Designing a minibinder against ribosomal RNA small subunit methyltransferase D

The target is ribosomal RNA small subunit methyltransferase D from Pseudomonadota.

Target sequence: MRTKDQGTIRIIGGKWRGRQIKVLPHIGVRPTPSRVRETVFNWLIGHLIDAQCLDLFAGSGALGFEALSRGAKKVTFVDAQTPIVKNLNDTALRLEAHRECEIILSDGLRYLRHLPSNQQPLDIIFLDPPFATDLLSKCLSLLACHPLVSENTLLYIETDKPILPEKLPSGWQLLKQKVAGEVAYHLVQGANP

Starting binder: DPDRTRVVLVTPDGEVKEAPPDVNADDVPEDEGILVFVHGGNVDASILTDEQRERVRAFLAEQ

Predicted starting complex, target first:
């Protein structure tokens, strides 16, 4: 007998260690496995305190909320689906983190195209778009010349296949790459436009 | 009301309209405007200009 499926994930470290985040079961959200999240945030040690972050395909917000738990100053969460945006808002309220969160209902590419000029570079950008689309390649093309990215920006990228370094925008540097099951994940350093 | 959420549309010519509460970003053509998710009366500002943000605040205050 199957009970109602109510997916959750747990925040791994920081001030909210052990707290649960709700994952909506019917919207095709693929949460980053906890082992992968642990590795990613180990890679990010020394970069999170007071960081300005963007979670551009936020889903459940697992990456963005982990960053806040570990001392990020602010995370902007972007997602194209209203139920996901409402769930992100509900999670931010439960964690009493609404002041550290900006939640944007938008397609990720539109978000990057529509930001007003005079943006400051971000410290960390999380890129976990749906697999098997050209969304990642379009996203990287926009970011290559975007004011949000500088030589001090780290980008976390999830894919279904490892990224070849020559496929990254010019001047960007692949720092870390690992595979866990069906997921390849990467830490990349940006460049000044 | 921190639990109340709304979605509004900001058109290119500066109008603000209530959007259907279940609208997704793909439901609105890009050239028709920018969707703004509003929670507890707060306006997320990063995708809006200062003028657009002021117009959204004015729209929300007309309740």
């Amino acid at each position: 007998m199957r009970t109602k499926d109510q997916g959750t994930i747990r925040i791994i470290g920081g001030k909210w260690r052990g707290r649960q985040i709700k994952v909506l079961p019917h919207i095709g959200v693929r949460p980053t496995p906890s082992r992968v999240r642990e590795t990613v945030f180990n890679w990010l040690i020394g970069h999170l305190i007071d960081a300005q972050c963007l979670d551009l395909f936020a889903g459940s917000g697992a990456l963005g909320f982990e960053a806040l738990s570990r001392g990020a100053k602010k995370v902007t969460f972007v997602d194209a689906q209203t139920p996901i945006v409402k769930n992100l808002n509900d999670t931010a309220l439960r964690l009493e983190a609404h002041r550290e969160c900006e939640i944007i209902l938008s397609d990720g590419l539109r978000y990057l195209r529509h930001l007003p000029s005079n943006q400051q570079p971000l410290d960390i950008i999380f890129l976990d778009p749906p697999f098997a689309t050209d969304l990642l390649s379009k996203c990287l093309s926009l970011l290559a010349c975007h004011p949000l990215v500088s030589e001090n920006t780290l980008l976390y990228i999830e894919t279904d296949k490892p990224i070849l370094p020559e496929k990254l925008p010019s001047g960007w540097q692949l720092l870390k790459q690992k595979v866990a099951g069906e997921v390849a994940y990467h830490l990349v350093q940006g460049a000044n436009p | 009301d921190p639990d109340r959420t709304r979605v509004v549309l900001v058109t290119p010519d500066g109008e603000v309209k209530e959007a259907p509460p279940d609208v997704n970003a793909d439901d609105v053509p890009e050239d028709e405007g920018i969707l703004v998710f509003v929670h507890g009366g707060n306006v997320d500002a990063s995708i809006l200009t200062d003028e657009q943000r002021e117009r959204v605040r004015a729209f929300l205050a007309e309740q």

All structures and binding outcomes here are computed predictions, not laboratory measurements.

Step 1. Problem: True or false: compared with the starting binder, D26S, H39W and D50P together change predicted binding very little. Solution: False; it improves, and this design becomes the current lead. On the binder's third strand, W39 gives up a hydrogen bond to target N89 but lies against both N89 and H98. Loop replacement D26S removes a negative charge near target D107, plausibly easing repulsion, and binder A25 now touches D107. Helix position 50 makes no lasting contact either way. No single replacement can be given the credit.

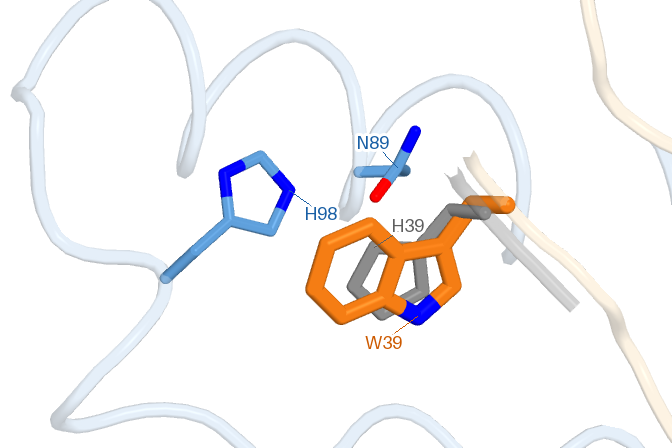
H39W beside target N89 and H98, with the old side chain gray, the new one orange and target residues blue. Here and below, any dashes link polar atoms that lie close in one sampled model; the description keeps to bonds found in a majority of the models.

Step 2. Problem: State whether A45N is favourable or unfavourable for predicted binding. Solution: Favourable, so it joins the current lead. This loop residue only grazes target E102 as alanine, and E102 and I104 as asparagine. Binder W39 gains contact with target L93, which may help, but the local contacts do not explain the improvement.

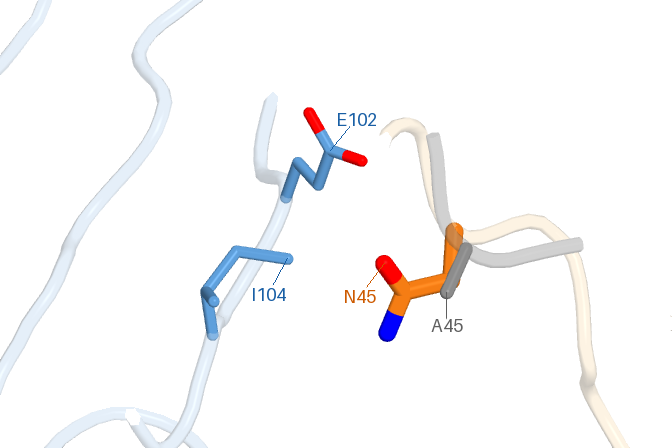
A45N with target E102 and I104.

Step 3. Problem: Could you say whether A25G is likely to hurt the interaction? Solution: Yes, it is predicted to hurt, and is dropped. Glycine keeps this loop's backbone hydrogen bonds to target A80 and R110 but loses alanine's packing against A80, S106 and D107. The methyl group probably fills a small space and may also steady the loop.

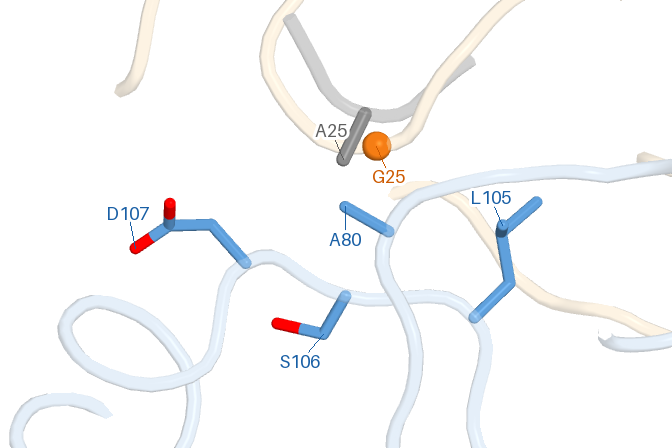
A25G with target A80, L105, S106 and D107.

Step 4. Problem: Give a verdict on S26T, P29F and S46D together: tighter, looser or the same binding? Solution: Looser in the prediction, so the current lead stands. Among these loop replacements, S46D exchanges a side-chain hydrogen bond to target E102 for a nearby like charge, a plausible penalty. Binder T26 meets target D107, while position 29 still only brushes target R110. Binder N24 also loses its contacts with target Q81 and T82, so the cause may be shared.

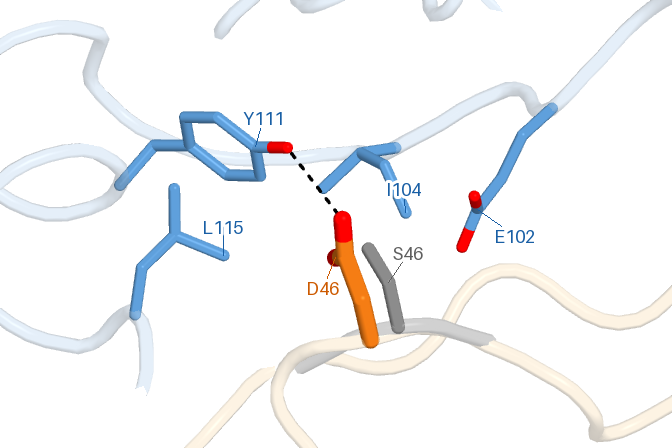
S46D with target E102, I104, Y111 and L115.

Step 5. Problem: True or false: relative to the current lead, D22L, V28Q and S46A would favour binding. Solution: False; the set is predicted to disfavour it and is discarded. Binder A46 lacks the hydroxyl that bonds to target E102, although its backbone bond survives. Loop residues L22 and Q28 reach target T82 and R110, respectively, only through backbone bonds, and binder N24 again lets go of target Q81 and T82. The missing hydroxyl is one possible cause.

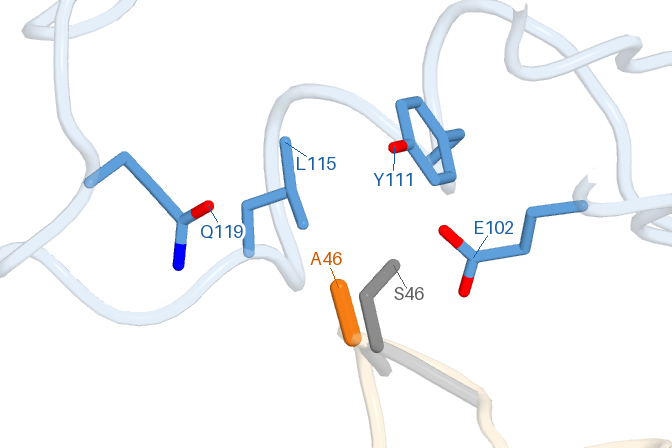
S46A with target E102, Y111, L115 and Q119.

Step 6. Problem: True or false: T5M, F37K and I47L together change predicted binding very little. Solution: True, and the current lead stays. Loop residue L47 reaches target Y111, H114 and L115, where isoleucine rests on Y111 alone. On the first strand, M5 gains packing with target V85 and K86. Binder K37 keeps target V85 and adds I103, but trades the ring's packing on K86 and N89 for a hydrogen bond to N89. Gains and losses may cancel.

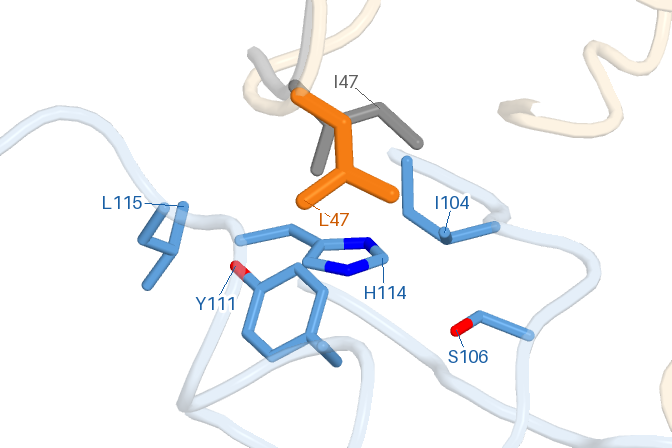
I47L with target I104, Y111, H114 and L115.

Step 7. Problem: State whether E30K with F37Y is favourable or unfavourable. Solution: Strongly unfavourable for predicted binding; neither is kept. Binder loop residue E30 forms a salt bridge with target R113, hydrogen-bonds to H114 and lies against R110 and H114. Lysine loses nearly all of this, as might be expected of a positive charge facing arginines. Binder Y37 also loses contact with target N89. The charge reversal is the likelier cause, though it is not tested alone.

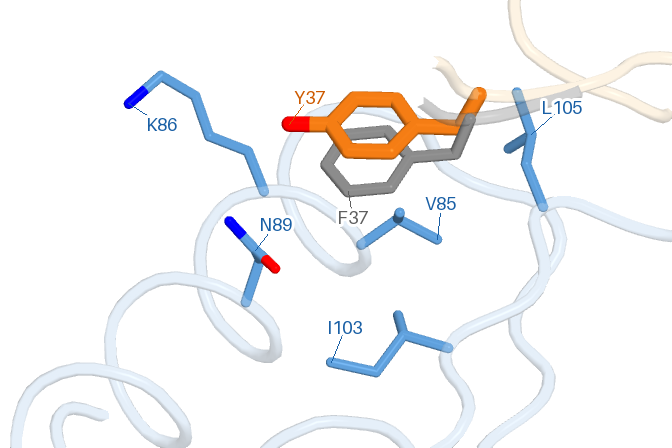
F37Y with target V85, K86 and N89.

Step 8. Problem: Is I47V likely to hurt the interaction? Solution: No, predicted binding stays about the same, and the current lead keeps isoleucine. The smaller valine still rests on target Y111 and adds H114, so an extra contact need not bring a gain.

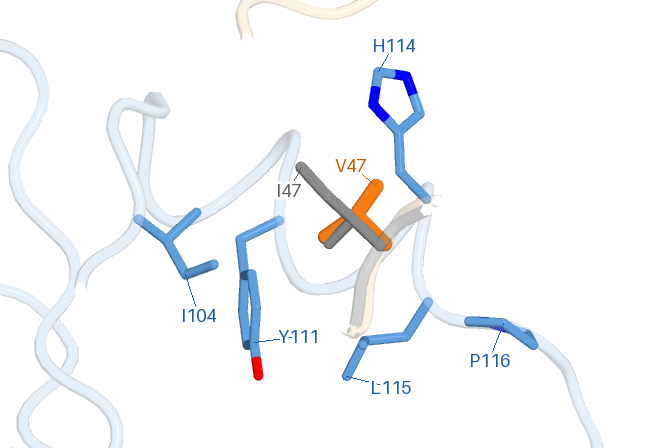
I47V with target Y111, H114 and L115.

Step 9. Problem: Give a verdict on T5S with I47L: tighter, looser or the same? Solution: Tighter in the prediction, and both enter the current lead. Binder L47 again extends from target Y111 to H114 and L115, while binder N45 settles against target I104 and binder S46 hydrogen-bonds to target Y111. Position 5 hardly meets the target before or after. Leucine's shape may suit this largely hydrophobic patch, but a contribution from T5S cannot be excluded.

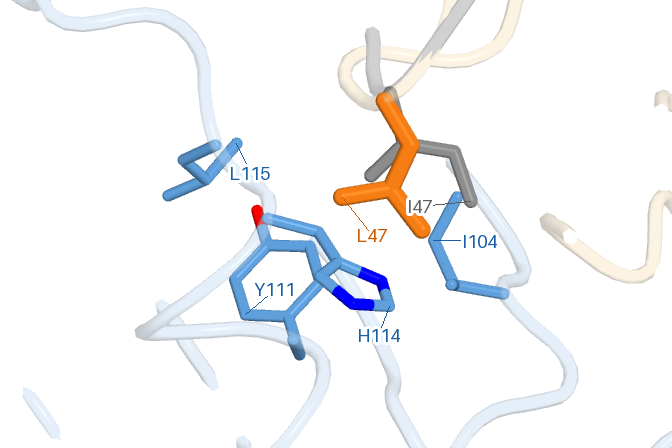
I47L with target I104, Y111, H114 and L115.

Step 10. Problem: True or false: E30D with L47I would favour binding. Solution: False; predicted binding weakens, and the pair is dropped. The shorter D30 keeps the hydrogen bond to target H114 but forms its salt bridge with R110 instead of R113. Binder I47 retreats to target Y111 alone, and the contacts just gained by binder N45 and S46 disappear. Either replacement could be responsible.

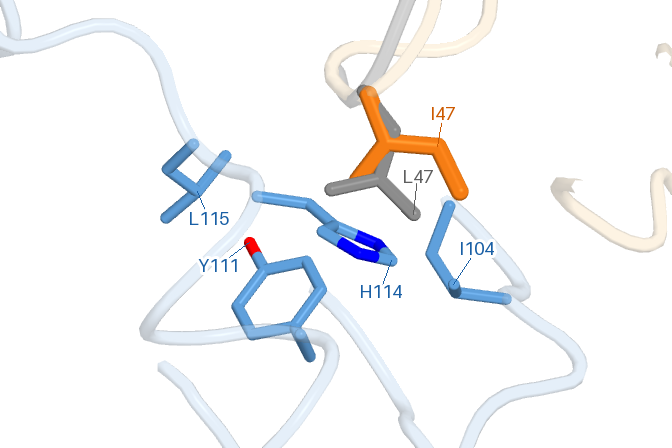
L47I with target I104, Y111, H114 and L115.

Step 11. Problem: True or false: S5R with S46L changes predicted binding very little. Solution: False; it deteriorates sharply, and the current lead stands. Binder R5 gains hydrogen bonds to target K86 and N89 and a salt bridge with D90. Binder L46 touches target L115 but forfeits serine's hydrogen bonds to E102 and Y111. That polar network may matter more than the new contacts, although arginine could carry its own cost.

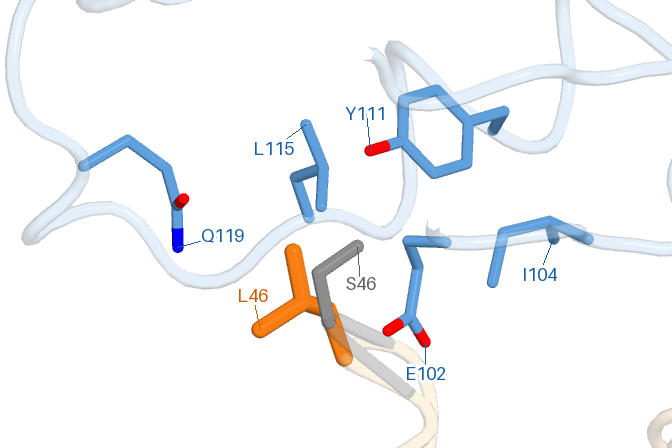
S46L with target E102, Y111 and L115.

Step 12. Problem: State whether A25K is favourable or unfavourable. Solution: Strongly unfavourable for modelled binding, so alanine stays. Lysine still touches target A80 and D107 but loses the backbone-to-backbone bond with A80 and the packing on S106. Together with A25G, this suggests a snug site that rewards a methyl group and poorly accommodates a long, charged chain.

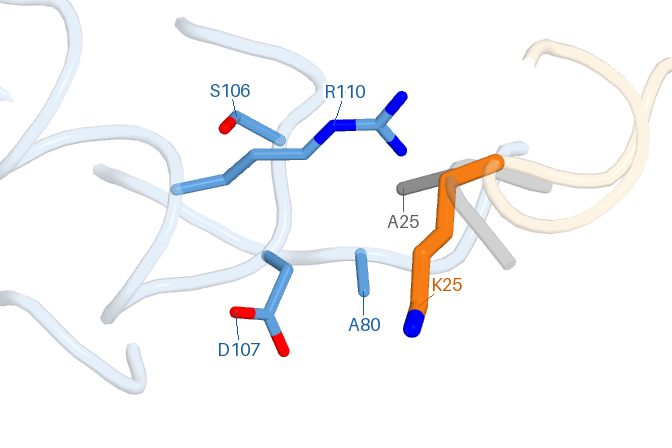
A25K with target A80, S106, D107 and R110.

Step 13. Problem: Could you say whether V28F is likely to hurt the interaction? Solution: No, predicted binding is about the same, and the current lead keeps valine. Both residues bond to target R110 through the backbone, which may explain the tolerance. Contacts gained elsewhere, including a salt bridge from binder E30 to target R110, bring no clear benefit.

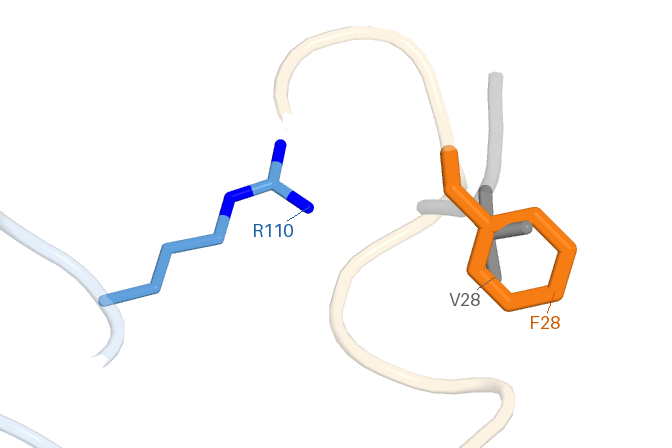
V28F with target R110.

Step 14. Problem: Give a verdict on F37Q: tighter, looser or the same? Solution: Looser in the prediction, so phenylalanine stays. Glutamine still lies against target V85 and K86 but hydrogen-bonds to N89 instead of packing on it, and binder S46 loses its bond to target Y111. A nonpolar ring probably covers this face of the target helix better than a flexible amide.

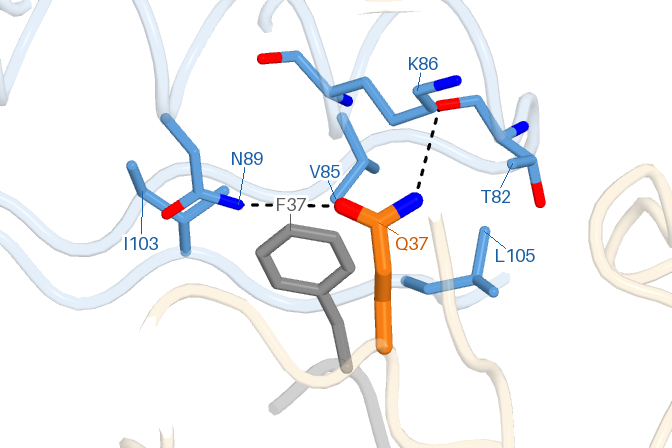
F37Q with target V85, K86 and N89.

Step 15. Problem: True or false: W39H with L47I would favour binding. Solution: False; the pair is predicted to disfavour it and is not kept. Binder H39 retains contact with target N89 and L93 and adds a hydrogen bond to N89. Binder I47 loses leucine's close fit against target Y111, H114 and L115, and binder S46 no longer bonds to Y111. The contacts point toward position 47, but the two effects are not separated.

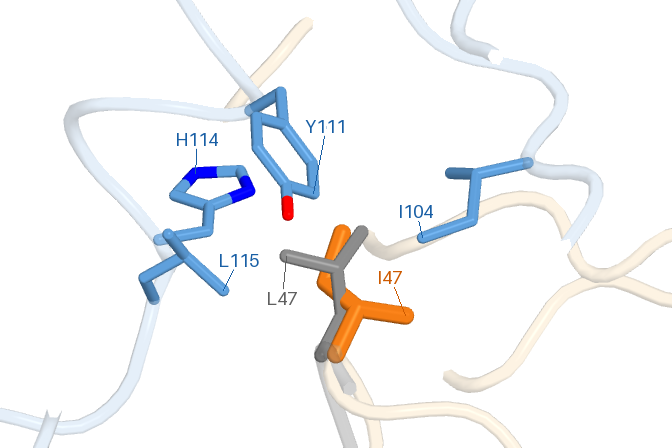
L47I with target I104, Y111, H114 and L115.

The best design is the one from step 9, carrying T5S, D26S, H39W, A45N, I47L and D50P. It is predicted to bind far better than the starting binder, and its interface is modelled with confidence.

Final binder: DPDRSRVVLVTPDGEVKEAPPDVNASDVPEDEGILVFVWGGNVDNSLLTPEQRERVRAFLAEQ

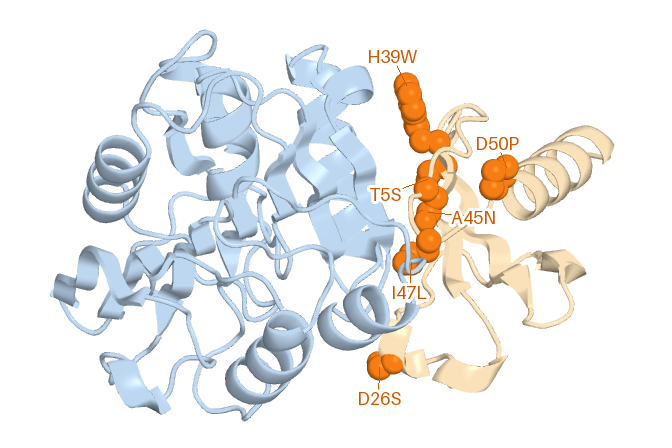
The final complex, with the target pale blue, the binder pale orange and side chains that differ from the start as orange spheres.

Against this target, the predictions favour a binder loop whose backbone bonds to target A80, T82 and R110, with alanine at position 25 and glutamate at 30 facing target R110, R113 and H114. On the strands, they favour nonpolar cover: V7 and L35 on target L105, phenylalanine at 37 on target V85, K86 and N89, and probably tryptophan at 39 on target N89 and L93. In the following loop, they favour asparagine at 45, serine at 46 bonding to target E102 and Y111, and leucine at 47 against target Y111, H114 and L115. The preferences at 30, 39, 46 and 47 are inferred from combined replacements. The predictions argue against glycine or lysine at 25 and glutamine at 37 and, less certainly, against a positive charge at 30, losing the hydroxyl at 46, or placing acidic side chains beside target E102 or D107.